Designing an antibody Fv against a Megasphaera DUF1659 protein

The binder covered a largely nonpolar helix on the DUF1659 domain-containing protein from Megasphaera, along with neighbouring strand and loop residues. Alanines and leucines lined this helix, and an acidic loop followed it. All structures and outcomes here came from computer predictions, and none was measured.

Target sequence: MAERKNLANKLQLVISYIDENDAAKVRKVSYKGLKGASEPAAIISAAEALAGLQEDSLTKVVEIAENEILAA

Starting binder: VH: EVQLVESGPALVKPTQTLTLTCSFSGFDDTGQPQFFSWIRQPPGKALEWLALILLTDVLDYITYSSSLKTRLTISKDTSKSQVVLTMTNMDPVDTATYYCARGLQGKSNKSIQPDLWGRGTLVTVSS VL: QPVLTQPPSASGTPGQRVTISCSGSSSNKFSYSVSWYQQVPGTAPKLLIYGKGQRPSGVPDRFSGSKSATSASLAISGLQSEDEADYYCAARESSDGLIQVFGGGTKLTVL

Numbering runs sequentially along each chain and follows no antibody scheme. Binder residues carry the label VH or VL, and unlabelled residues belong to the target. At the start, CDR-H2 lay against the helix and the adjoining L11, Y31 and L34, while CDR-H1, CDR-H3 and CDR-L3 gathered around A49 and L53. Each trial was made from, and compared with, the best design so far, called the baseline.

In trial 1, VL S33T was predicted to leave the binder about as able to bind the target. This CDR-L1 serine had only grazed E55, whereas threonine, with its extra methyl group, rested against it. The closer contact brought no clear benefit, and the starting design remained the baseline.

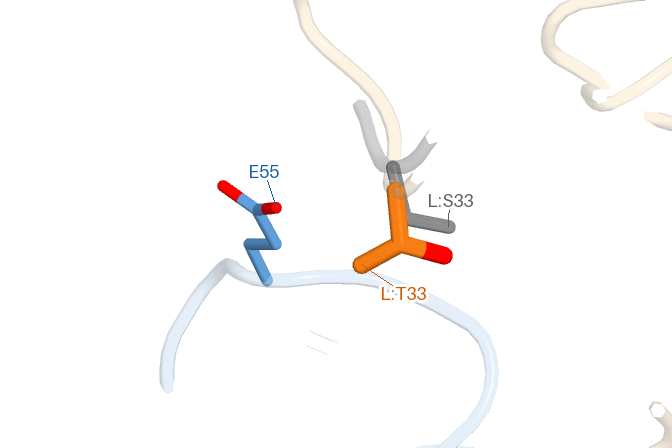
VL S33T is shown beside E55, with the old side chain gray, the new one orange and target residues blue. Dashes in these pictures mark polar contacts in a single prediction; the description keeps to bonds found in a majority of the models.

In trial 2, with VH I112W, the binder's modelled hold on the target was stronger. The CDR-H3 isoleucine had contacted only L53. Tryptophan spread across A49, G52 and L53 and hydrogen-bonded to the backbone of A49, while its own backbone bonded to that of G52. Alanine and glycine leave a helix surface exposed, which probably suited a broad ring. VL Y32 also gained a hydrogen bond to D56. This design became the baseline.

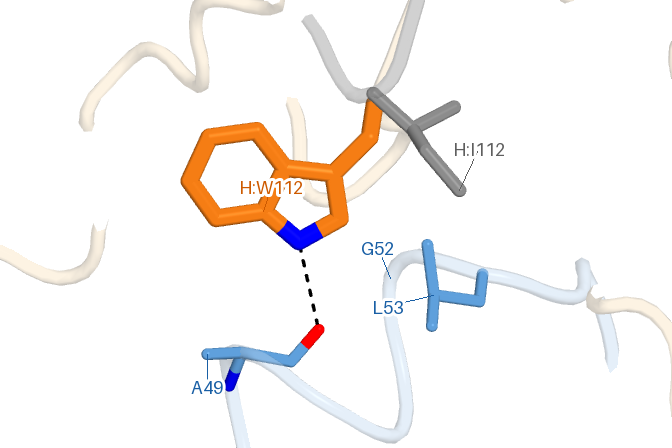
VH I112W is shown with target residues A49, G52 and L53.

Trial 3 evaluated VH L59G/S111A with VL K29F, which hurt predicted binding. VH L59 in CDR-H2 had nestled among L11, Y31, L34 and L50, but glycine merely brushed G33 and K35. VH A111 lost a faint contact with G52, and VL position 29 had no lasting contact either way. Emptying the hydrophobic patch was the likeliest cause, though this trial did not isolate it.

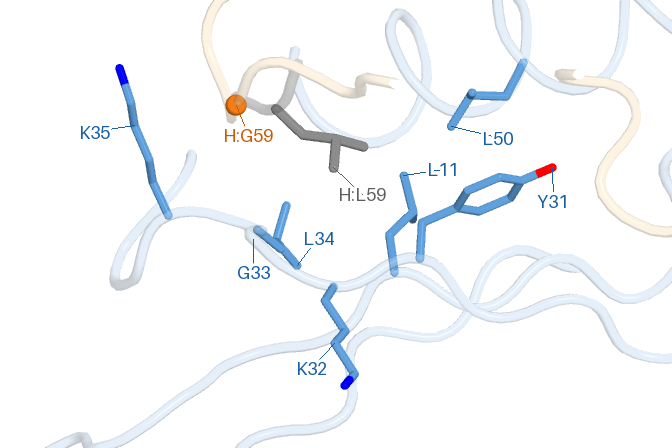
VH L59G is shown with target residues including L11, Y31, L34 and L50.

In trial 4, the VH V58M form was predicted to perform far worse than the baseline. This CDR-H2 valine had fitted against L34, S38 and A42, with a backbone hydrogen bond to K35. Methionine kept the bond but left L34 and reached toward I43 and A46, suggesting that it was too long for the recess.

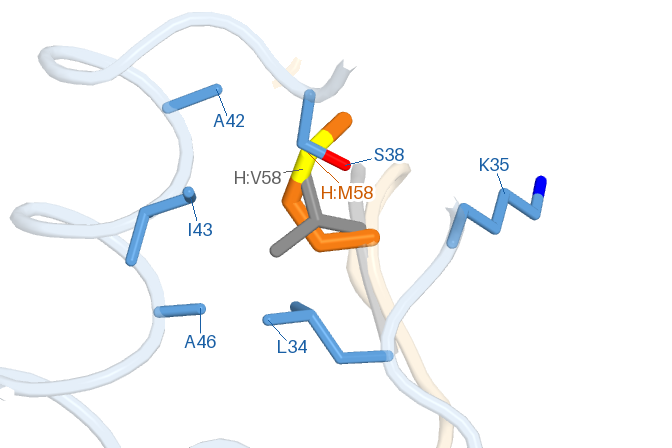
VH V58M is shown with L34, K35, S38, A42, I43 and A46.

VH V58W, in trial 5, was expected to leave the binder far less able to bind. Tryptophan kept the K35 bond and added one to the backbone of A42, but lost L34 and S38. The binder shifted on the target, and VH L54 and VH T56 lost helix contacts. Both larger residues at this position thus pointed to a tight limit on size.

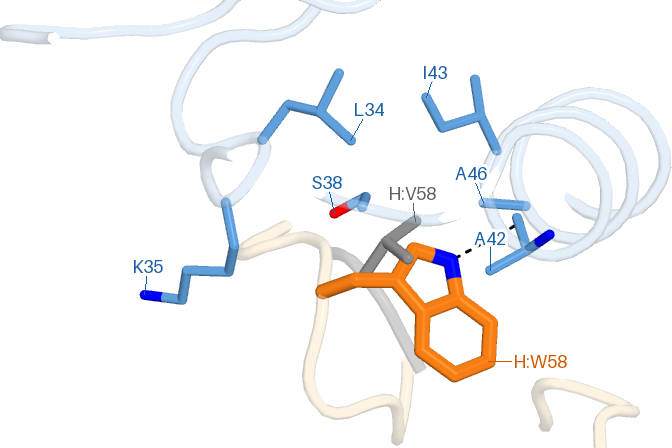
VH V58W is shown with L34, K35, S38, A42, I43 and A46.

With VH L54I/S111Y and VL R92Q in trial 6, the computed hold was weaker. VH L54 in CDR-H2 had spanned A49, L50 and L53, whereas isoleucine, which branches nearer the backbone, reached only L53. VH Y111 found no stable partner, and VL Q92 in CDR-L3 gained a hydrogen bond to the backbone of L53. Thinner coverage of the helix may have outweighed that bond.

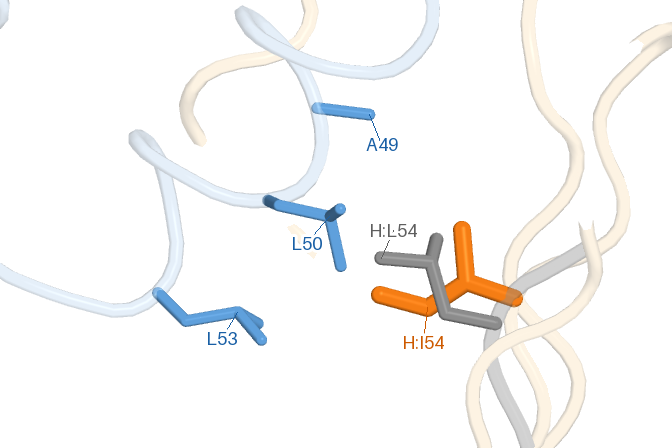
VH L54I is shown with A49, L50 and L53.

Trial 7 tested VH T56S with VL Y32S/G97K, which hurt modelled binding. At VH position 56, losing a methyl group loosened the contact with A46. VL Y32 in CDR-L1 had leaned on E55 and D56 and hydrogen-bonded to D56, but serine only skimmed E55. VL K97 lost the glycine's marginal contact with L53. Any of these losses could have contributed.

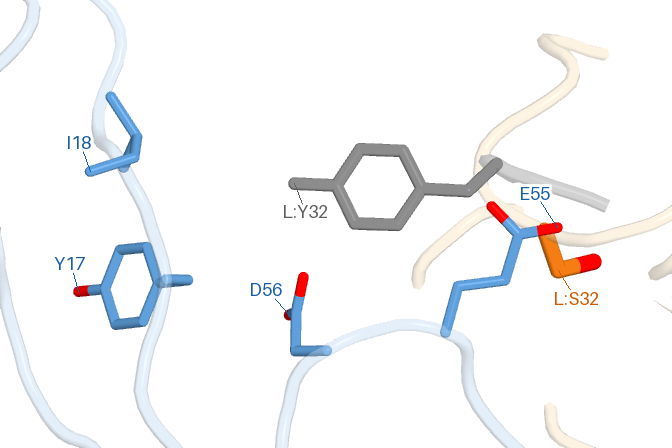
VL Y32S is shown with Y17, I18, E55 and D56.

In trial 8, the form carrying VH K110R and VL Y32S/S33T was predicted to perform on a par with the baseline. In CDR-H3, arginine exchanged the lysine's faint contact with G52 for several equally faint ones. The tyrosine's contacts with D56 disappeared again, but this time VL S32 and VL T33 both hydrogen-bonded to E55, perhaps compensating. The replacements were not kept.

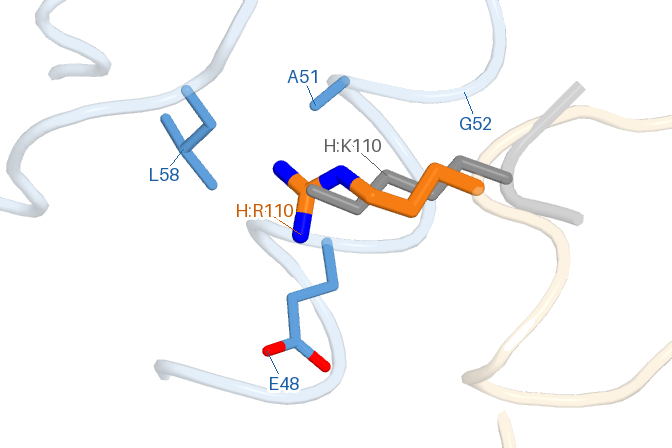
VH K110R is shown with target residues E48, A51, G52 and L58.

VH L52P, in trial 9, was predicted to leave the binder less able to bind. The leucine had scarcely reached L53, so little direct contact was at stake. However, VH L54 lost L53 and VH W112 lost A49. Proline restricts the backbone and lacks an amide hydrogen, so it may have disturbed CDR-H2 and its neighbours.

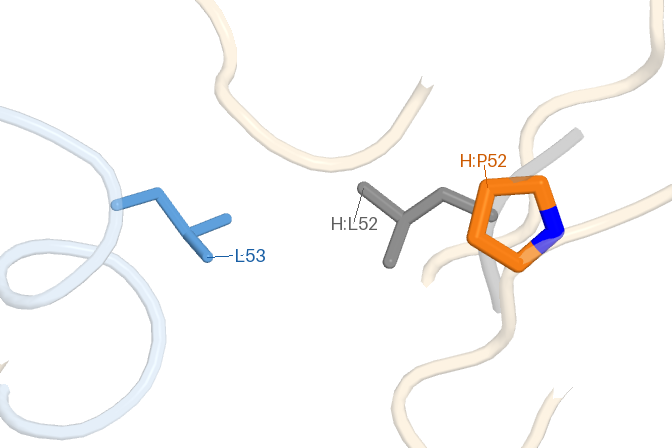
VH L52P is shown near target residue L53.

With VH Y61I and VL S33D/R92W in trial 10, the modelled hold was weaker. VH I61 in CDR-H2 retained the tyrosine's contacts with Y31 and L50, and VL W92 settled onto L53. VL S33 had hydrogen-bonded to E55, whereas aspartate put a negative charge beside it, though its backbone bonded to that of L53. The binder also moved on the target. Charge repulsion was one plausible cause, inseparable here from the other changes.

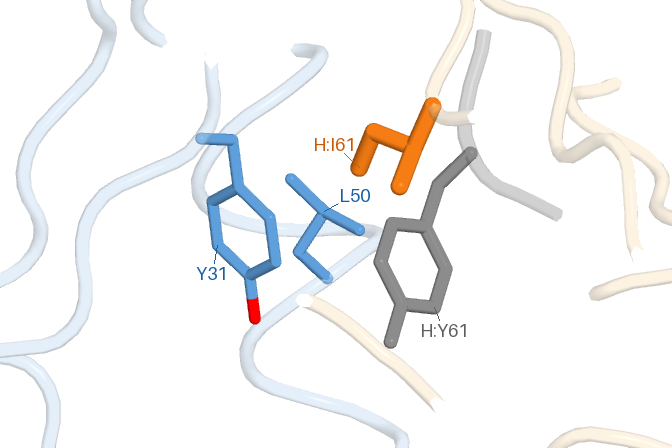
VH Y61I is shown with Y31 and L50.

Trial 11 evaluated VH L59S, which greatly hurt predicted binding. Serine hydrogen-bonded to the backbone of G33 but gave up the leucine's contacts with L11, Y31, L34 and L50. Made alone, this replacement supported the reading of trial 3: the patch appeared to need hydrophobic bulk, for which a polar bond was a poor substitute.

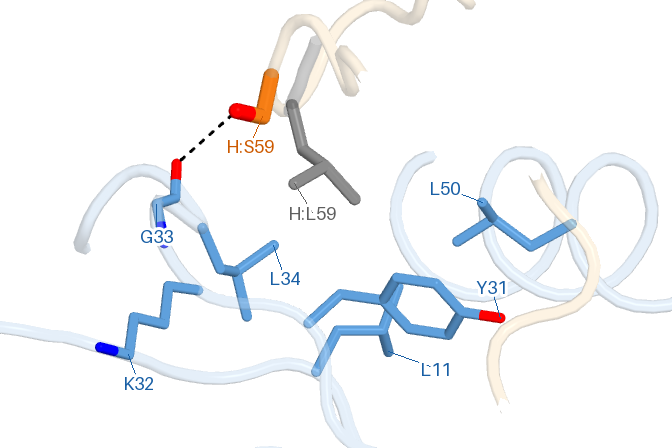
VH L59S is shown with L11, Y31, K32, G33, L34 and L50.

In trial 12, the VL G51V form performed about as well as the baseline in the prediction. Both glycine and valine at this CDR-L2 position lay at the fringe of E55, apparently with room to spare. The glycine was retained.

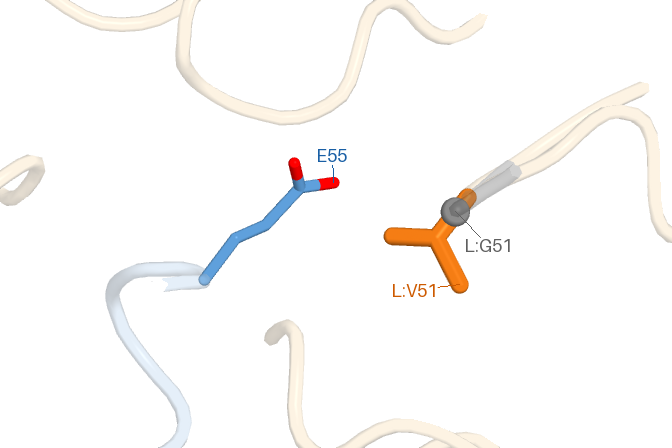
VL G51V is shown near E55.

VH W112Y, in trial 13, was expected to leave the binder about as able to bind. Tyrosine kept the contact with L53 and the backbone bond to G52, but lost the hydrogen bond to A49. That bond therefore seemed dispensable, and the advantage over isoleucine more likely came from an aromatic ring and the G52 bond. Tryptophan stayed in the baseline.

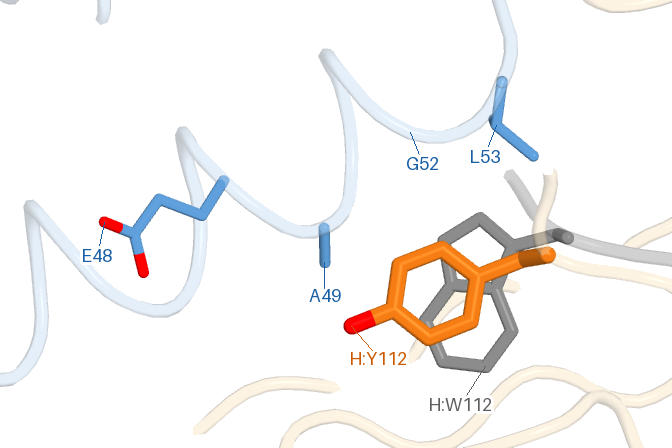
VH W112Y is shown with E48, A49, G52 and L53.

With VH Q105L and VL K29Y/R92L in trial 14, the computed hold was weaker. VH L105 in CDR-H3 sat more firmly on A49 than glutamine had, VL Y29 stayed clear of the target, and VL position 92 remained marginal. VL K67 gained a salt bridge to E55. Some contacts were lost elsewhere, but the same ones had gone harmlessly in trial 12, so the contacts did not explain this result.

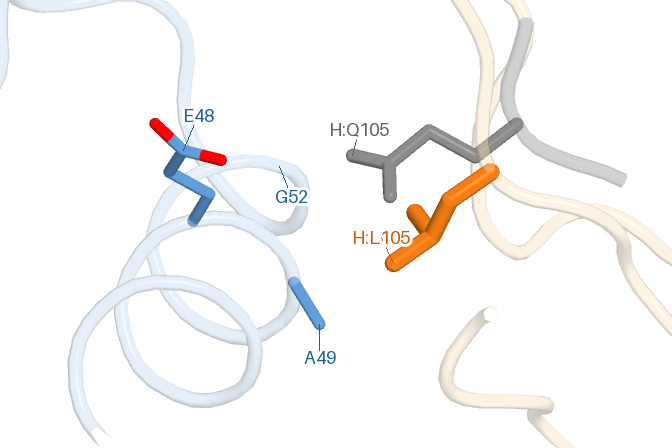
VH Q105L is shown with E48, A49 and G52.

Trial 15 tested VH K110R/S111I/P114I, which helped predicted binding. In CDR-H3, VH K110 and VH S111 had only brushed G52. Now the arginine formed a salt bridge with E48 and VH I111 lay against E55, while VH position 114 still made no lasting contact. No single replacement could be credited. The same arginine had formed no salt bridge in trial 8, so its new neighbours may have helped position it. This design became the baseline.

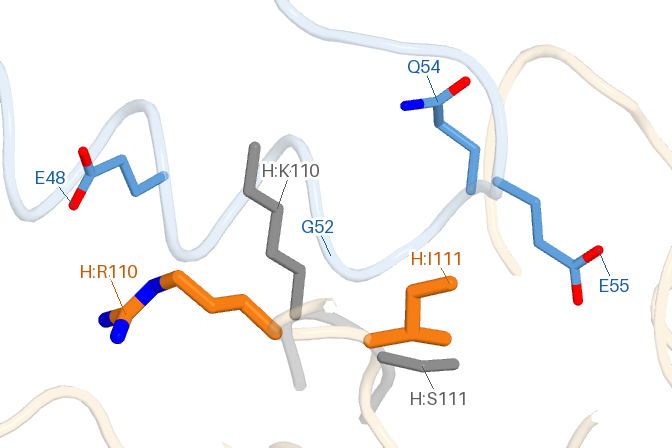
VH K110R/S111I is shown with E48, G52, Q54 and E55.

In trial 16, the VH Y61F form was predicted to perform worse than the new baseline. Phenylalanine contacted Y31, L50 and L53 just as tyrosine had, so direct contacts did not reveal why the hydroxyl mattered. VH L59 lost L50 and VL L98 lost L53, hinting at a small rearrangement.

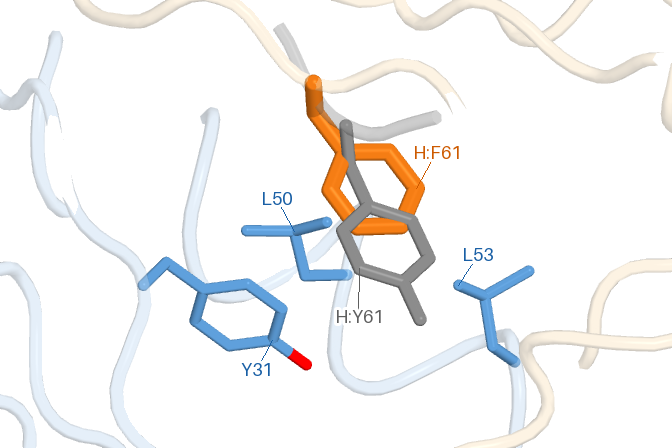
VH Y61F is shown with Y31, L50 and L53.

VL S31G, in trial 17, was predicted to leave binding essentially unchanged. This CDR-L1 position made only glancing contact with E55 before and after, so the side chain probably contributed little. The baseline stood.

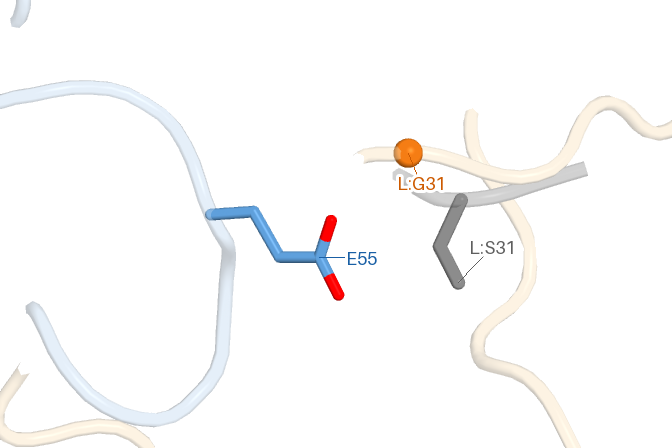
VL S31G is shown near E55.

With VH P33V in trial 18, the modelled hold was weaker. Valine kept the CDR-H1 proline's contact with A49 and added S45, but VH L54, VH L59 and VH W112 each lost an interaction with the helix. The rigid proline may have helped keep the surrounding loops seated.

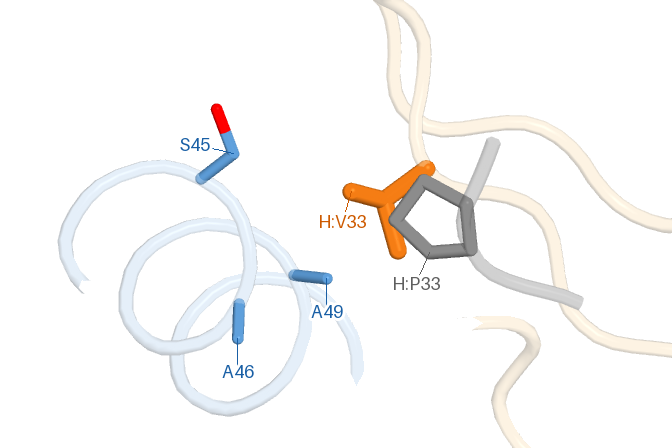
VH P33V is shown with S45, A46 and A49.

The best design overall came from trial 15 and carried VH K110R/S111I/I112W/P114I, all in CDR-H3, with VL unchanged. It was predicted to bind far better than the starting design, although confidence in its modelled interface was only moderate.

Final binder: VH: EVQLVESGPALVKPTQTLTLTCSFSGFDDTGQPQFFSWIRQPPGKALEWLALILLTDVLDYITYSSSLKTRLTISKDTSKSQVVLTMTNMDPVDTATYYCARGLQGKSNRIWQIDLWGRGTLVTVSS VL: QPVLTQPPSASGTPGQRVTISCSGSSSNKFSYSVSWYQQVPGTAPKLLIYGKGQRPSGVPDRFSGSKSATSASLAISGLQSEDEADYYCAARESSDGLIQVFGGGTKLTVL

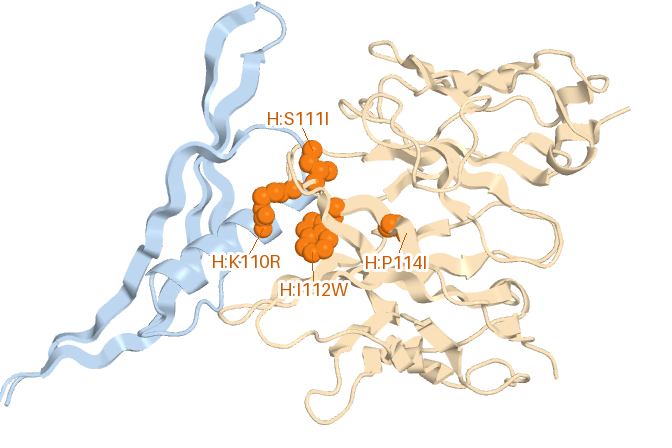
The final complex is shown with the target pale blue, the binder pale orange and the side chains that differ from the start as orange spheres.

On this target, the predictions favored a closely fitted hydrophobic centre with polar partners at its rim. In CDR-H2, that meant a compact valine at VH 58 beside L34 and A42, leucine at VH 59 against L11, L34 and L50, and tyrosine at VH 61 over Y31, with VH L54 spanning the helix. In CDR-H3, they favored an aromatic residue at VH 112 near G52 and L53 and, as a group, arginine at VH 110 facing E48 with isoleucines at VH 111 and VH 114. In the final model, VL Y32, VL S33 and VL R92 met the acidic E55 and D56 with hydrogen bonds and a positive charge, while VL D96 paired with R27.

The predictions argued most strongly against larger side chains at VH 58 and a small polar one at VH 59. They also disfavored proline at VH 52, valine in place of VH P33, loss of the VH Y61 hydroxyl and, less certainly, a negative charge beside E55.